# Mutating a nanobody against HPr

How can a binder cover exposed hydrocarbon while satisfying the polar groups around it? The phosphocarrier protein HPr from a Clostridiales bacterium poses this problem, with helical leucines and alanines lying beside glutamines, a lysine and loop backbone.

Target: MIKRKVTLGGTVPFTAQRAQQLVALANTFSANILLQDRRGSFNGKSLLGVLSLGKLTGLEVTLIAEGMDEEAAVDALTASLESENEPSLT

Starting nanobody: QVQLQESGGGLVQPGGSLTLSCAASGYTDDDSIDGWFRQAPGKENEGVAAISGDGGIITYADSVKGRFTISRDNAKDTVYLRMNSLKPEDTAIYYCASFGYSREEGDYGIYWGQGTQVTVSS

Predicted complex (target, then binder):
């Protein structure tokens, strides 16, 4: 089981397209994927789970992966989530 | 302002069918995720089904897979839930929900309808 804190969106909104892309990417892995905030844990492989978080932009969540490919899942999902918050300074 | 209005609820016998509709207004684009949740008396909200704005991704709760079908008509800004083989356990208030852009808030958020009652009883 791997846990990593991530922020959904930032200055650019966490759009519905980004949310569905997250779900699609999570479904390529066999690991269980949860998004956790202070309210609880939600299924990251489900559009229903993502919707249950409510307002997403700026929300800090703990990404939790458990399974044979948990490291690959966390790395890929983190990269996808952090793209617009990435400090792309040279 | 995003507004959602459910319709199509009612009383039906076990094994029966209903189709719920959720008409949305106030959206300015098709970048949304739309879904149905339900709440039985004294219980927490349960997610039922969700569909992406282009219809490309659909999720169902395990309790309704094979019995319920979510679909959308983007020309009418309407999402449908066709419910077949209804069971007493499906009795609940059904709420549509939409995650989409709100010009009024300047951000993406989730919006809820007021609910429509579905009762499955002999």
């Amino acid at each position: 089981m791997i846990k990593r804190k991530v922020t959904l969106g930032g200055t650019v909104p966490f759009t519905a397209q980004r949310a569905q892309q997250l779900v699609a990417l999570a479904n390529t892995f066999s690991a269980n994927i949860l998004l956790q905030d202070r309210r609880g844990s939600f299924n990251g492989k489900s559009l229903l789970g993502v919707l249950s978080l409510g307002k997403l932009t700026g929300l800090e969540v703990t990404l939790i992966a458990e399974g044979m490919d948990e490291e690959a899942a966390v790395d890929a999902l983190t990269a996808s989530l952090e793209s617009e918050n990435e400090p792309s300074l040279t | 302002q995003v507004q959602l209005q459910e319709s199509g609820g009612g009383l039906v016998q076990p094994g029966g069918s209903l189709t719920l509709s959720c008409a949305a207004s106030g959206y300015t684009d098709d970048d949304s995720i739309d879904g149905w949740f339900r709440q039985a008396p004294g219980k927490e909200n349960e997610g039922v089904a969700a569909i992406s704005g282009d219809g490309g991704i659909i999720t169902y709760a395990d309790s309704v897979k094979g019995r319920f079908t979510i679909s959308r008509d983007n020309a009418k800004d309407t999402v449908y839930l066709r419910m077949n083989s209804l069971k007493p356990e499906d009795t609940a208030i059904y709420y549509c929900a939409s995650f989409g852009y709100s010009r009024e808030e300047g951000d993406y958020g989730i919006y809820w309808g007021q609910g429509t009652q579905v009762t499955v009883s002999s």

Numbering is sequential along each chain, without an antibody scheme. All structures and binding outcomes here are computed, not measured. Each variant is compared with the parent sequence, the best design up to that point.

## Threonine 59 to phenylalanine

Q: Should this mutation be avoided?

A: Yes, predicted binding drops sharply. In CDR2, Thr59 rests against target Ser46 and Leu48 and hydrogen-bonds to the Leu47 backbone. Phenylalanine yields no reliable complex, plausibly because it adds bulk and lacks a hydroxyl.

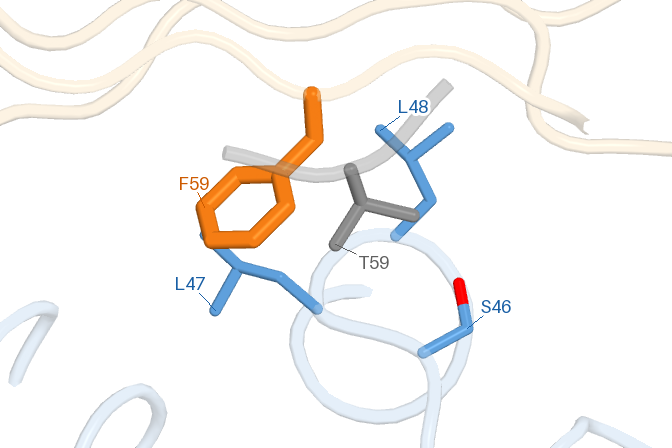
Threonine 59 (gray, old) to phenylalanine (orange, new), beside target Ser46, Leu47 and Leu48 (blue). Throughout, dashed lines are the polar contacts of just the one model drawn; the text goes by what most predictions agree on, which may be fewer bonds.

## Alanine 50 to asparagine, isoleucine 57 to lysine

Q: Is this variant expected to enhance affinity, reduce it or leave it unchanged?

A: Reduce it greatly. Both original CDR2 residues touch target Leu47, and the variant has no dependable binding position. Polar groups may suit this greasy patch poorly.

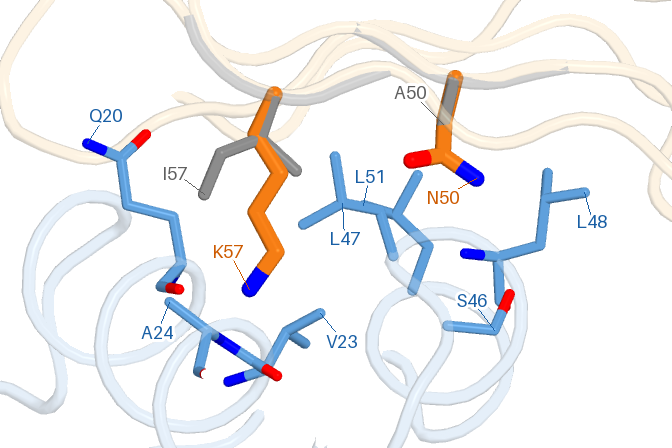
Alanine 50 to asparagine and isoleucine 57 to lysine, overlaid on the parent's pose near target Gln20, Leu47 and Leu48.

## Alanine 50 to valine, tyrosine 108 to arginine

Q: Would this variant bind better or worse than the parent sequence?

A: Far worse, by prediction. Ala50 meets target Leu47 and Leu48, while Tyr108 in CDR3 meets Thr15. No convincing complex forms, and either crowding or the lost ring could be responsible.

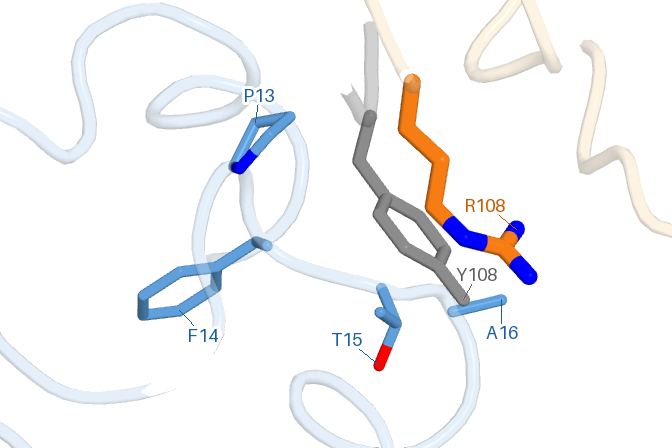
Tyrosine 108 to arginine, near target Pro13, Phe14, Thr15 and Ala16.

## Isoleucine 110 to valine

Q: Is this mutation harmful or helpful to the modelled complex?

A: Helpful, and it is carried forward. The smaller CDR3 residue keeps its contacts with target Leu51 and Gly54, and binder Tyr108 now reaches target Ala16. Trimming one carbon may let the loop settle closer.

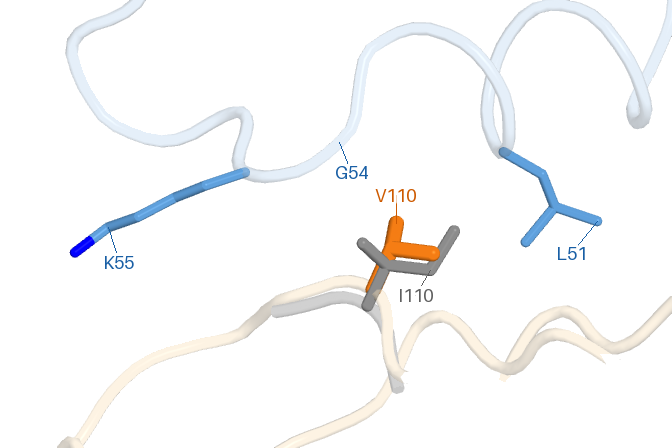
Isoleucine 110 to valine, near target Leu51, Gly54 and Lys55.

## Phenylalanine 99 to lysine, aspartate 107 to phenylalanine

Q: Quick check: does this pair improve binding?

A: No, predicted binding is much weaker. In CDR3, Phe99 covers target Thr15, Ala16 and Leu56, and Asp107 hydrogen-bonds to Thr57. Swapping their nonpolar and charged characters probably mismatches these surroundings, and the placement becomes uncertain.

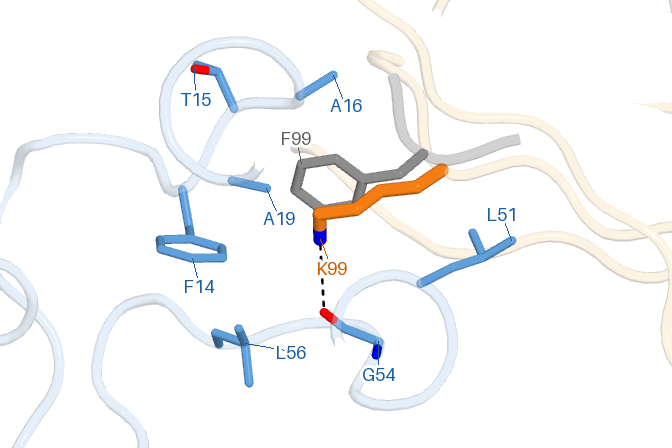
Phenylalanine 99 to lysine, near target Thr15, Ala16 and Leu56.

## Isoleucine 57 to leucine, threonine 59 to tryptophan

Q: Should this combination be avoided?

A: Yes, computed binding falls steeply. Ile57 lies against target Gln20, Ala24 and Leu47, but the variant cannot be placed reliably. The earlier phenylalanine result makes the large ring at binder position 59 the likelier cause.

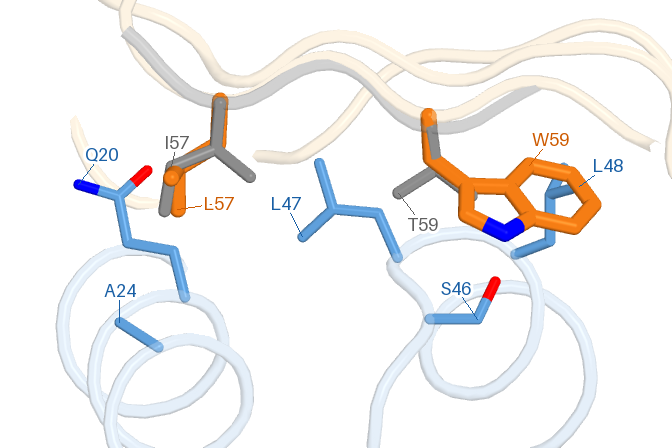
Isoleucine 57 to leucine and threonine 59 to tryptophan, overlaid on the parent's pose near target Gln20, Leu47 and Leu48.

## Aspartate 31 to asparagine, glycine 35 to glutamine, aspartate 107 to glutamate

Q: How would you classify this variant's effect on affinity?

A: Strongly affinity-reducing, by prediction. In CDR1, Asp31 hydrogen-bonds to the target's Gln17 backbone and Gly35 grazes Leu51. Glutamine may not fit, but with Asp107 also changed and no trustworthy structure, the cause stays open.

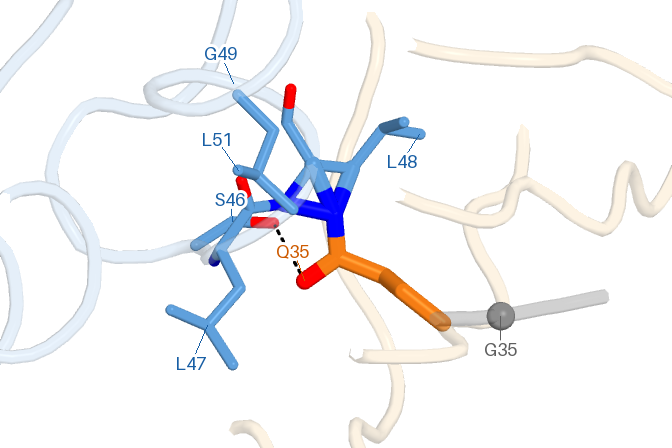
Glycine 35 to glutamine, near target Leu48 and Leu51.

## Isoleucine 57 to leucine, phenylalanine 99 to tyrosine

Q: Would this variant bind better or worse than the parent sequence?

A: Better, in the model, so both mutations are kept. Leu57 trades target Ala24 for Val23. Tyr99 gives up target Thr15, keeps Ala16 and Leu56, and hydrogen-bonds to the Phe14 backbone, presumably through its hydroxyl. Binder Val110 loses target Leu51. Either mutation could supply the gain.

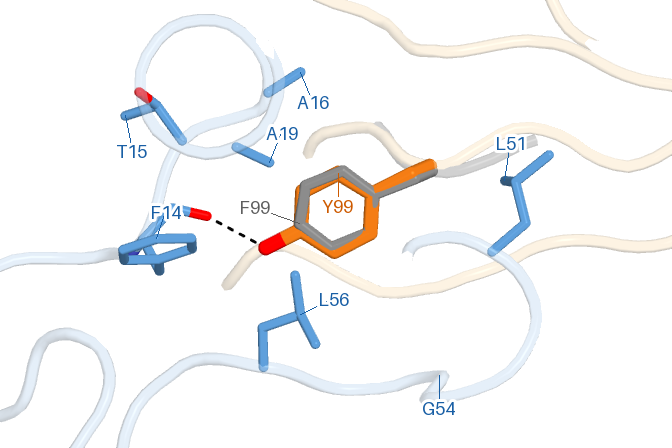
Phenylalanine 99 to tyrosine, near target Phe14, Ala16 and Leu56.

## Isoleucine 33 to tyrosine, aspartate 34 to serine, aspartate 107 to tyrosine

Q: Are these mutations harmful or helpful?

A: Very harmful to predicted binding. Ile33 in CDR1 nestles among target Ala16, Ala19, Leu47 and Leu51, where tyrosine may be too large. No credible complex emerges, and the two lost aspartates could also matter.

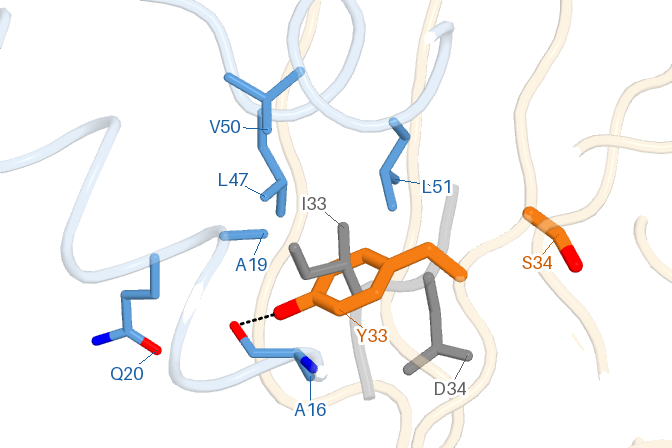
Isoleucine 33 to tyrosine and aspartate 34 to serine, near target Ala16, Ala19, Leu47 and Leu51.

## Glycine 35 to serine

Q: Does this mutation make the nanobody bind better?

A: No, it is expected to bind far worse. Serine only brushes target Leu48 and Leu51. Binder Tyr99 gains target Leu51, but Ile33 loses Ala19 and framework Phe37 loses Leu51. Even a small side chain seems to disturb the neighboring packing.

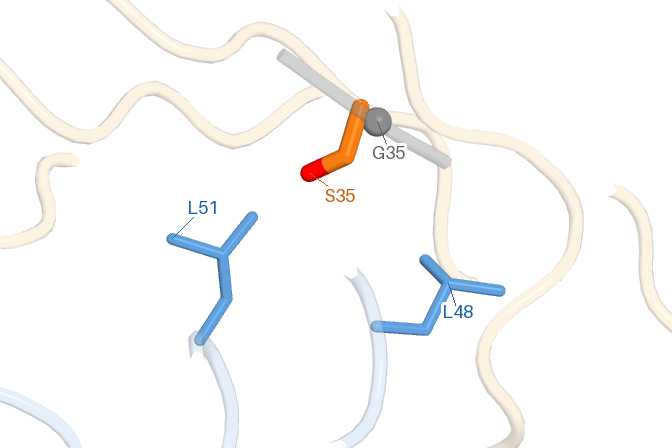
Glycine 35 to serine, near target Leu48 and Leu51.

## Alanine 50 to glycine

Q: Should this mutation be avoided?

A: Not necessarily; it is predicted to be neutral, and the parent sequence stays. Packing against target Leu47 and Leu48 fades to a light touch, suggesting that the methyl group contributes little.

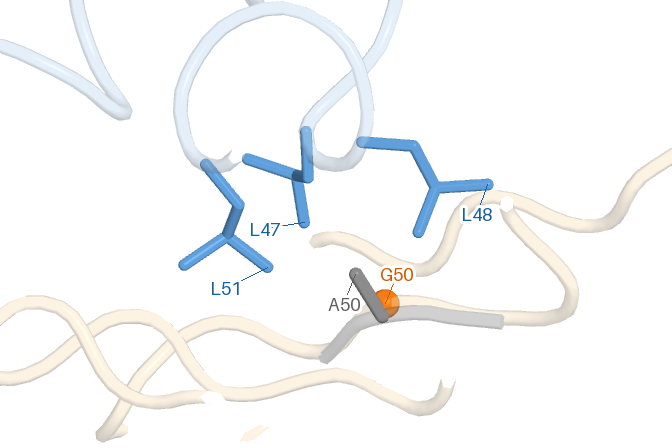
Alanine 50 to glycine, near target Leu47, Leu48 and Leu51.

## Serine 32 to methionine, threonine 59 to tyrosine, aspartate 107 to tyrosine

Q: Is this variant affinity-enhancing, affinity-reducing or neutral?

A: Strongly affinity-reducing, as modelled. Tyr59 still meets target Ser46 and Leu48 but loses the Leu47 hydrogen bond. Tyr107 leans on target Lys55 instead of bonding to Thr57, Met32 makes only glancing contact, and packing loosens elsewhere. The new bulk apparently cannot replace the polar bonds.

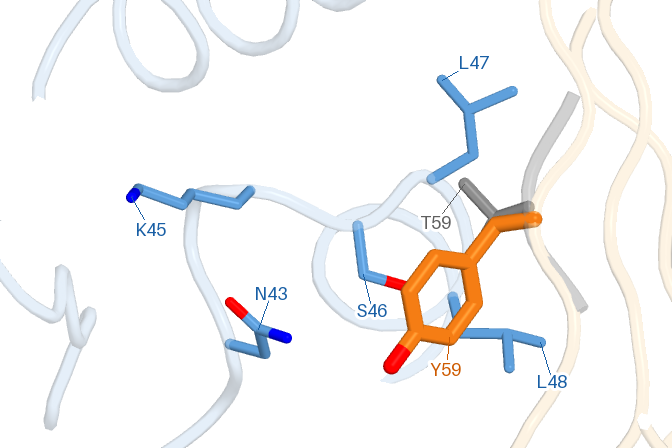
Threonine 59 to tyrosine, near target Ser46, Leu47 and Leu48.

## Glycine 35 to methionine, threonine 59 to isoleucine

Q: Would this variant bind better or worse than the parent sequence?

A: Much worse, by prediction, with no settled binding position. Isoleucine keeps threonine's branching but lacks its hydroxyl near the target's Leu47 backbone, while methionine may crowd Leu51.

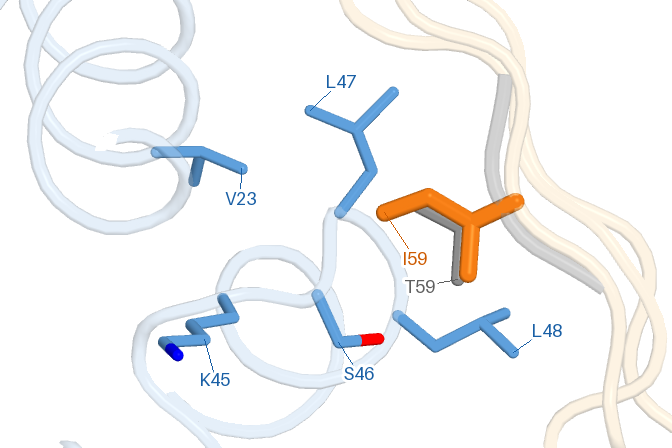
Threonine 59 to isoleucine, overlaid on the parent's pose near target Ser46, Leu47 and Leu48.

## Serine 32 to arginine, alanine 50 to glycine, glycine 100 to alanine

Q: Are these mutations harmful or helpful to the modelled complex?

A: Helpful, and all three are carried forward. The contacts do not explain why: Arg32, like serine, only grazes target Ala16, Gly50 loosens contact with Leu47 and Leu48, and Ala100 has no stable partner. Gly50 alone is neutral, so the gain probably involves at least one of the others.

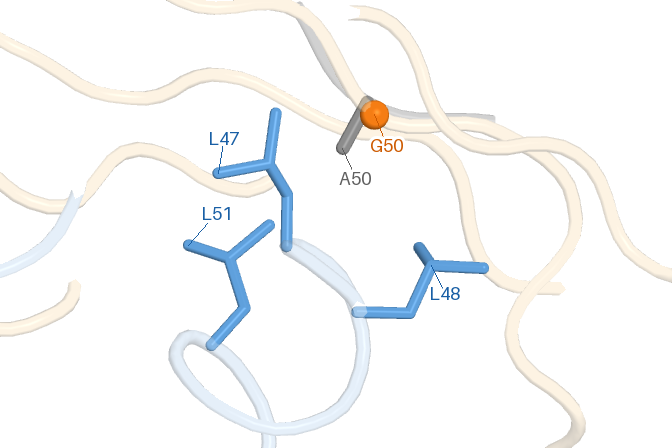
Alanine 50 to glycine, near target Leu47, Leu48 and Leu51.

## Aspartate 31 to asparagine, tyrosine 99 to isoleucine

Q: Does this pair strengthen binding?

A: No, computed binding is far weaker. Asn31 keeps the bond to the target's Gln17 backbone but loses its packing. Ile99 adds target Val50 and Leu51 but forfeits the Phe14 bond. Binder Asp107 loses the parent's salt bridge to target Lys55, and Tyr108 loses Pro13, suggesting that CDR3 shifts.

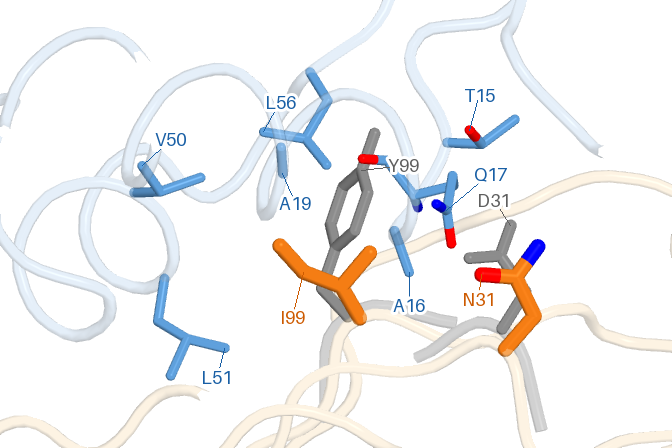
Tyrosine 99 to isoleucine and aspartate 31 to asparagine, near target Ala16, Gln17, Val50 and Leu51.

## Tyrosine 99 to valine, glycine 106 to isoleucine

Q: Should this combination be avoided?

A: Yes, predicted binding drops heavily, and no reliable structure results. Valine cannot reproduce tyrosine's hydroxyl bond to target Phe14, and replacing Gly106, which skims target Pro13, may strain CDR3.

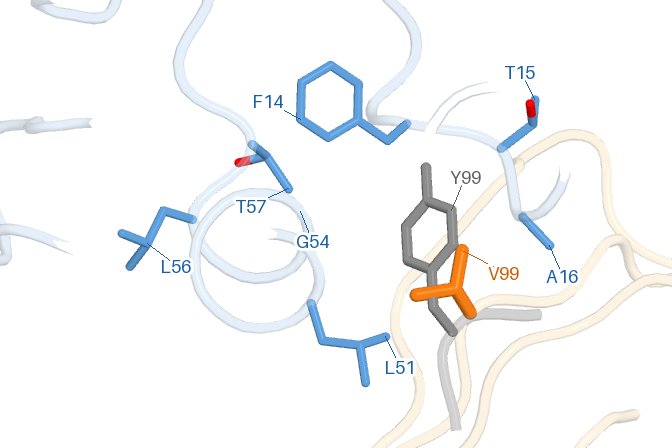
Tyrosine 99 to valine, near target Phe14, Ala16 and Leu56.

## Aspartate 31 to valine, glycine 35 to lysine, serine 52 to glycine

Q: How would you classify this variant's effect on affinity?

A: Strongly affinity-reducing, by prediction, with an uncertain placement. Lysine would bring bulk and charge beside target Leu51, while the side chains meeting target Gln17 and Gln20 are replaced. Any of these could contribute.

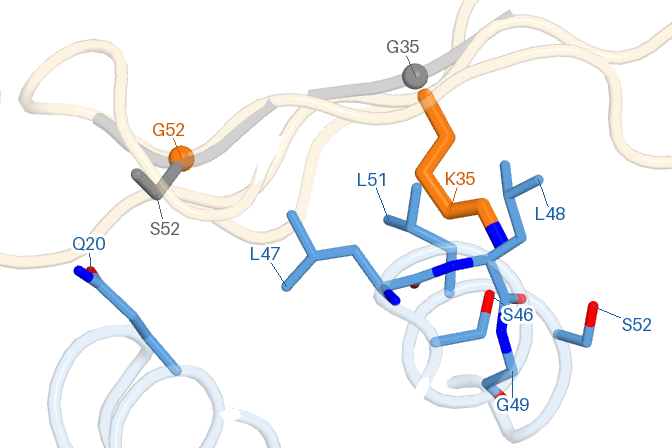
Glycine 35 to lysine and serine 52 to glycine, overlaid on the parent's pose near target Gln20, Leu48 and Leu51.

## Isoleucine 51 to proline, isoleucine 58 to phenylalanine, aspartate 107 to leucine

Q: Would this variant bind better or worse than the parent sequence?

A: Far worse, in the model, with no convincing complex. Leucine cannot make Asp107's polar links to target Lys55 and Thr57. Both isoleucines only skim target Leu47, but proline could distort CDR2.

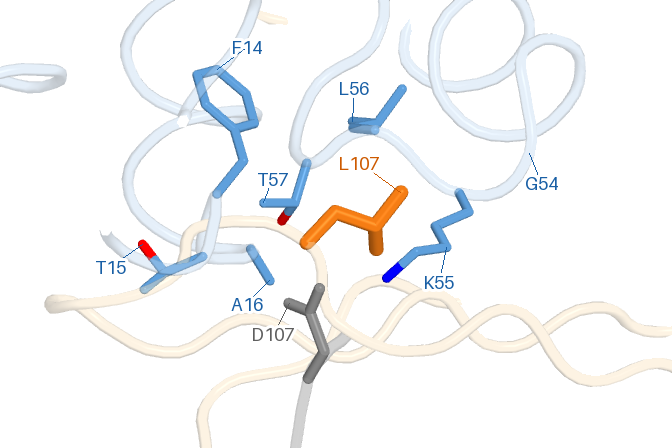
Aspartate 107 to leucine, overlaid on the parent's pose near target Lys55 and Thr57.

## Aspartate 31 to glycine, tyrosine 99 to asparagine

Q: Is this pair harmful or helpful?

A: Very harmful to predicted binding, and the variant cannot be placed reliably. Glycine removes the side chain beside target Gln17, and asparagine is probably too short and polar to cover Ala16 and Leu56.

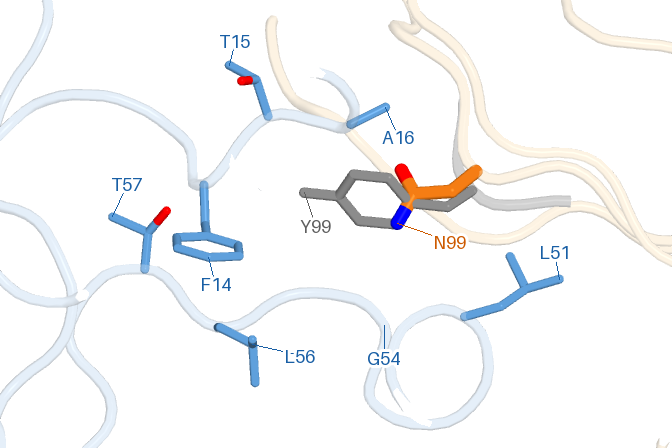
Tyrosine 99 to asparagine, near target Phe14, Ala16 and Leu56.

## What HPr wants from a binder

The best design carries Arg32, Gly50, Leu57, Tyr99, Ala100 and Val110. It has a confidently modelled interface and is predicted to bind far better than the starting nanobody.

Final nanobody: QVQLQESGGGLVQPGGSLTLSCAASGYTDDDRIDGWFRQAPGKENEGVAGISGDGGLITYADSVKGRFTISRDNAKDTVYLRMNSLKPEDTAIYYCASYAYSREEGDYGVYWGQGTQVTVSS

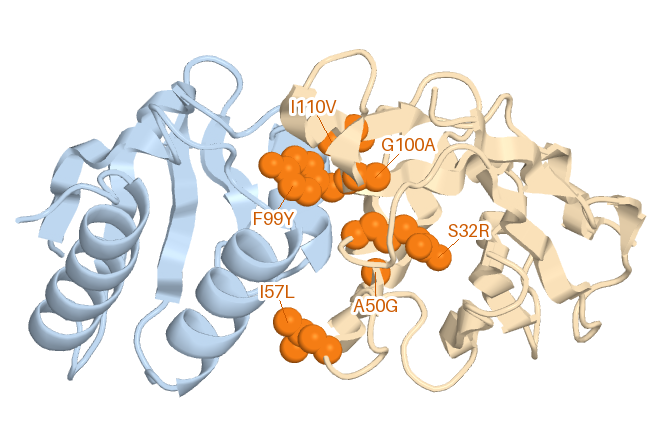
The final complex, with HPr pale blue, the nanobody pale orange and side chains that differ from the start as orange spheres.

The predictions favor nonpolar cover for the target's Leu47, Leu48 and Leu51, supplied by binder Ile33, Phe37 and Leu57. They also favor little bulk nearby: glycine at binder position 35, alanine or glycine at 50, and valine over isoleucine at 110. In CDR3, aromatic Tyr99 and Tyr108 suit the target stretch from Pro13 to Ala16.

Around this packing, the models favor keeping polar anchors. Binder Asp31, Thr59 and Tyr99 bond to the target backbone at Gln17, Leu47 and Phe14 respectively, and Asp107 pairs with target Lys55 and Thr57.

The clearest changes to avoid are a side chain at binder position 35 and a large ring at 59, since serine and phenylalanine there each sharply weaken predicted binding alone. The predictions also argue against replacing Asp31, Asp107 or the ring at 99, though that evidence comes only from combined mutations.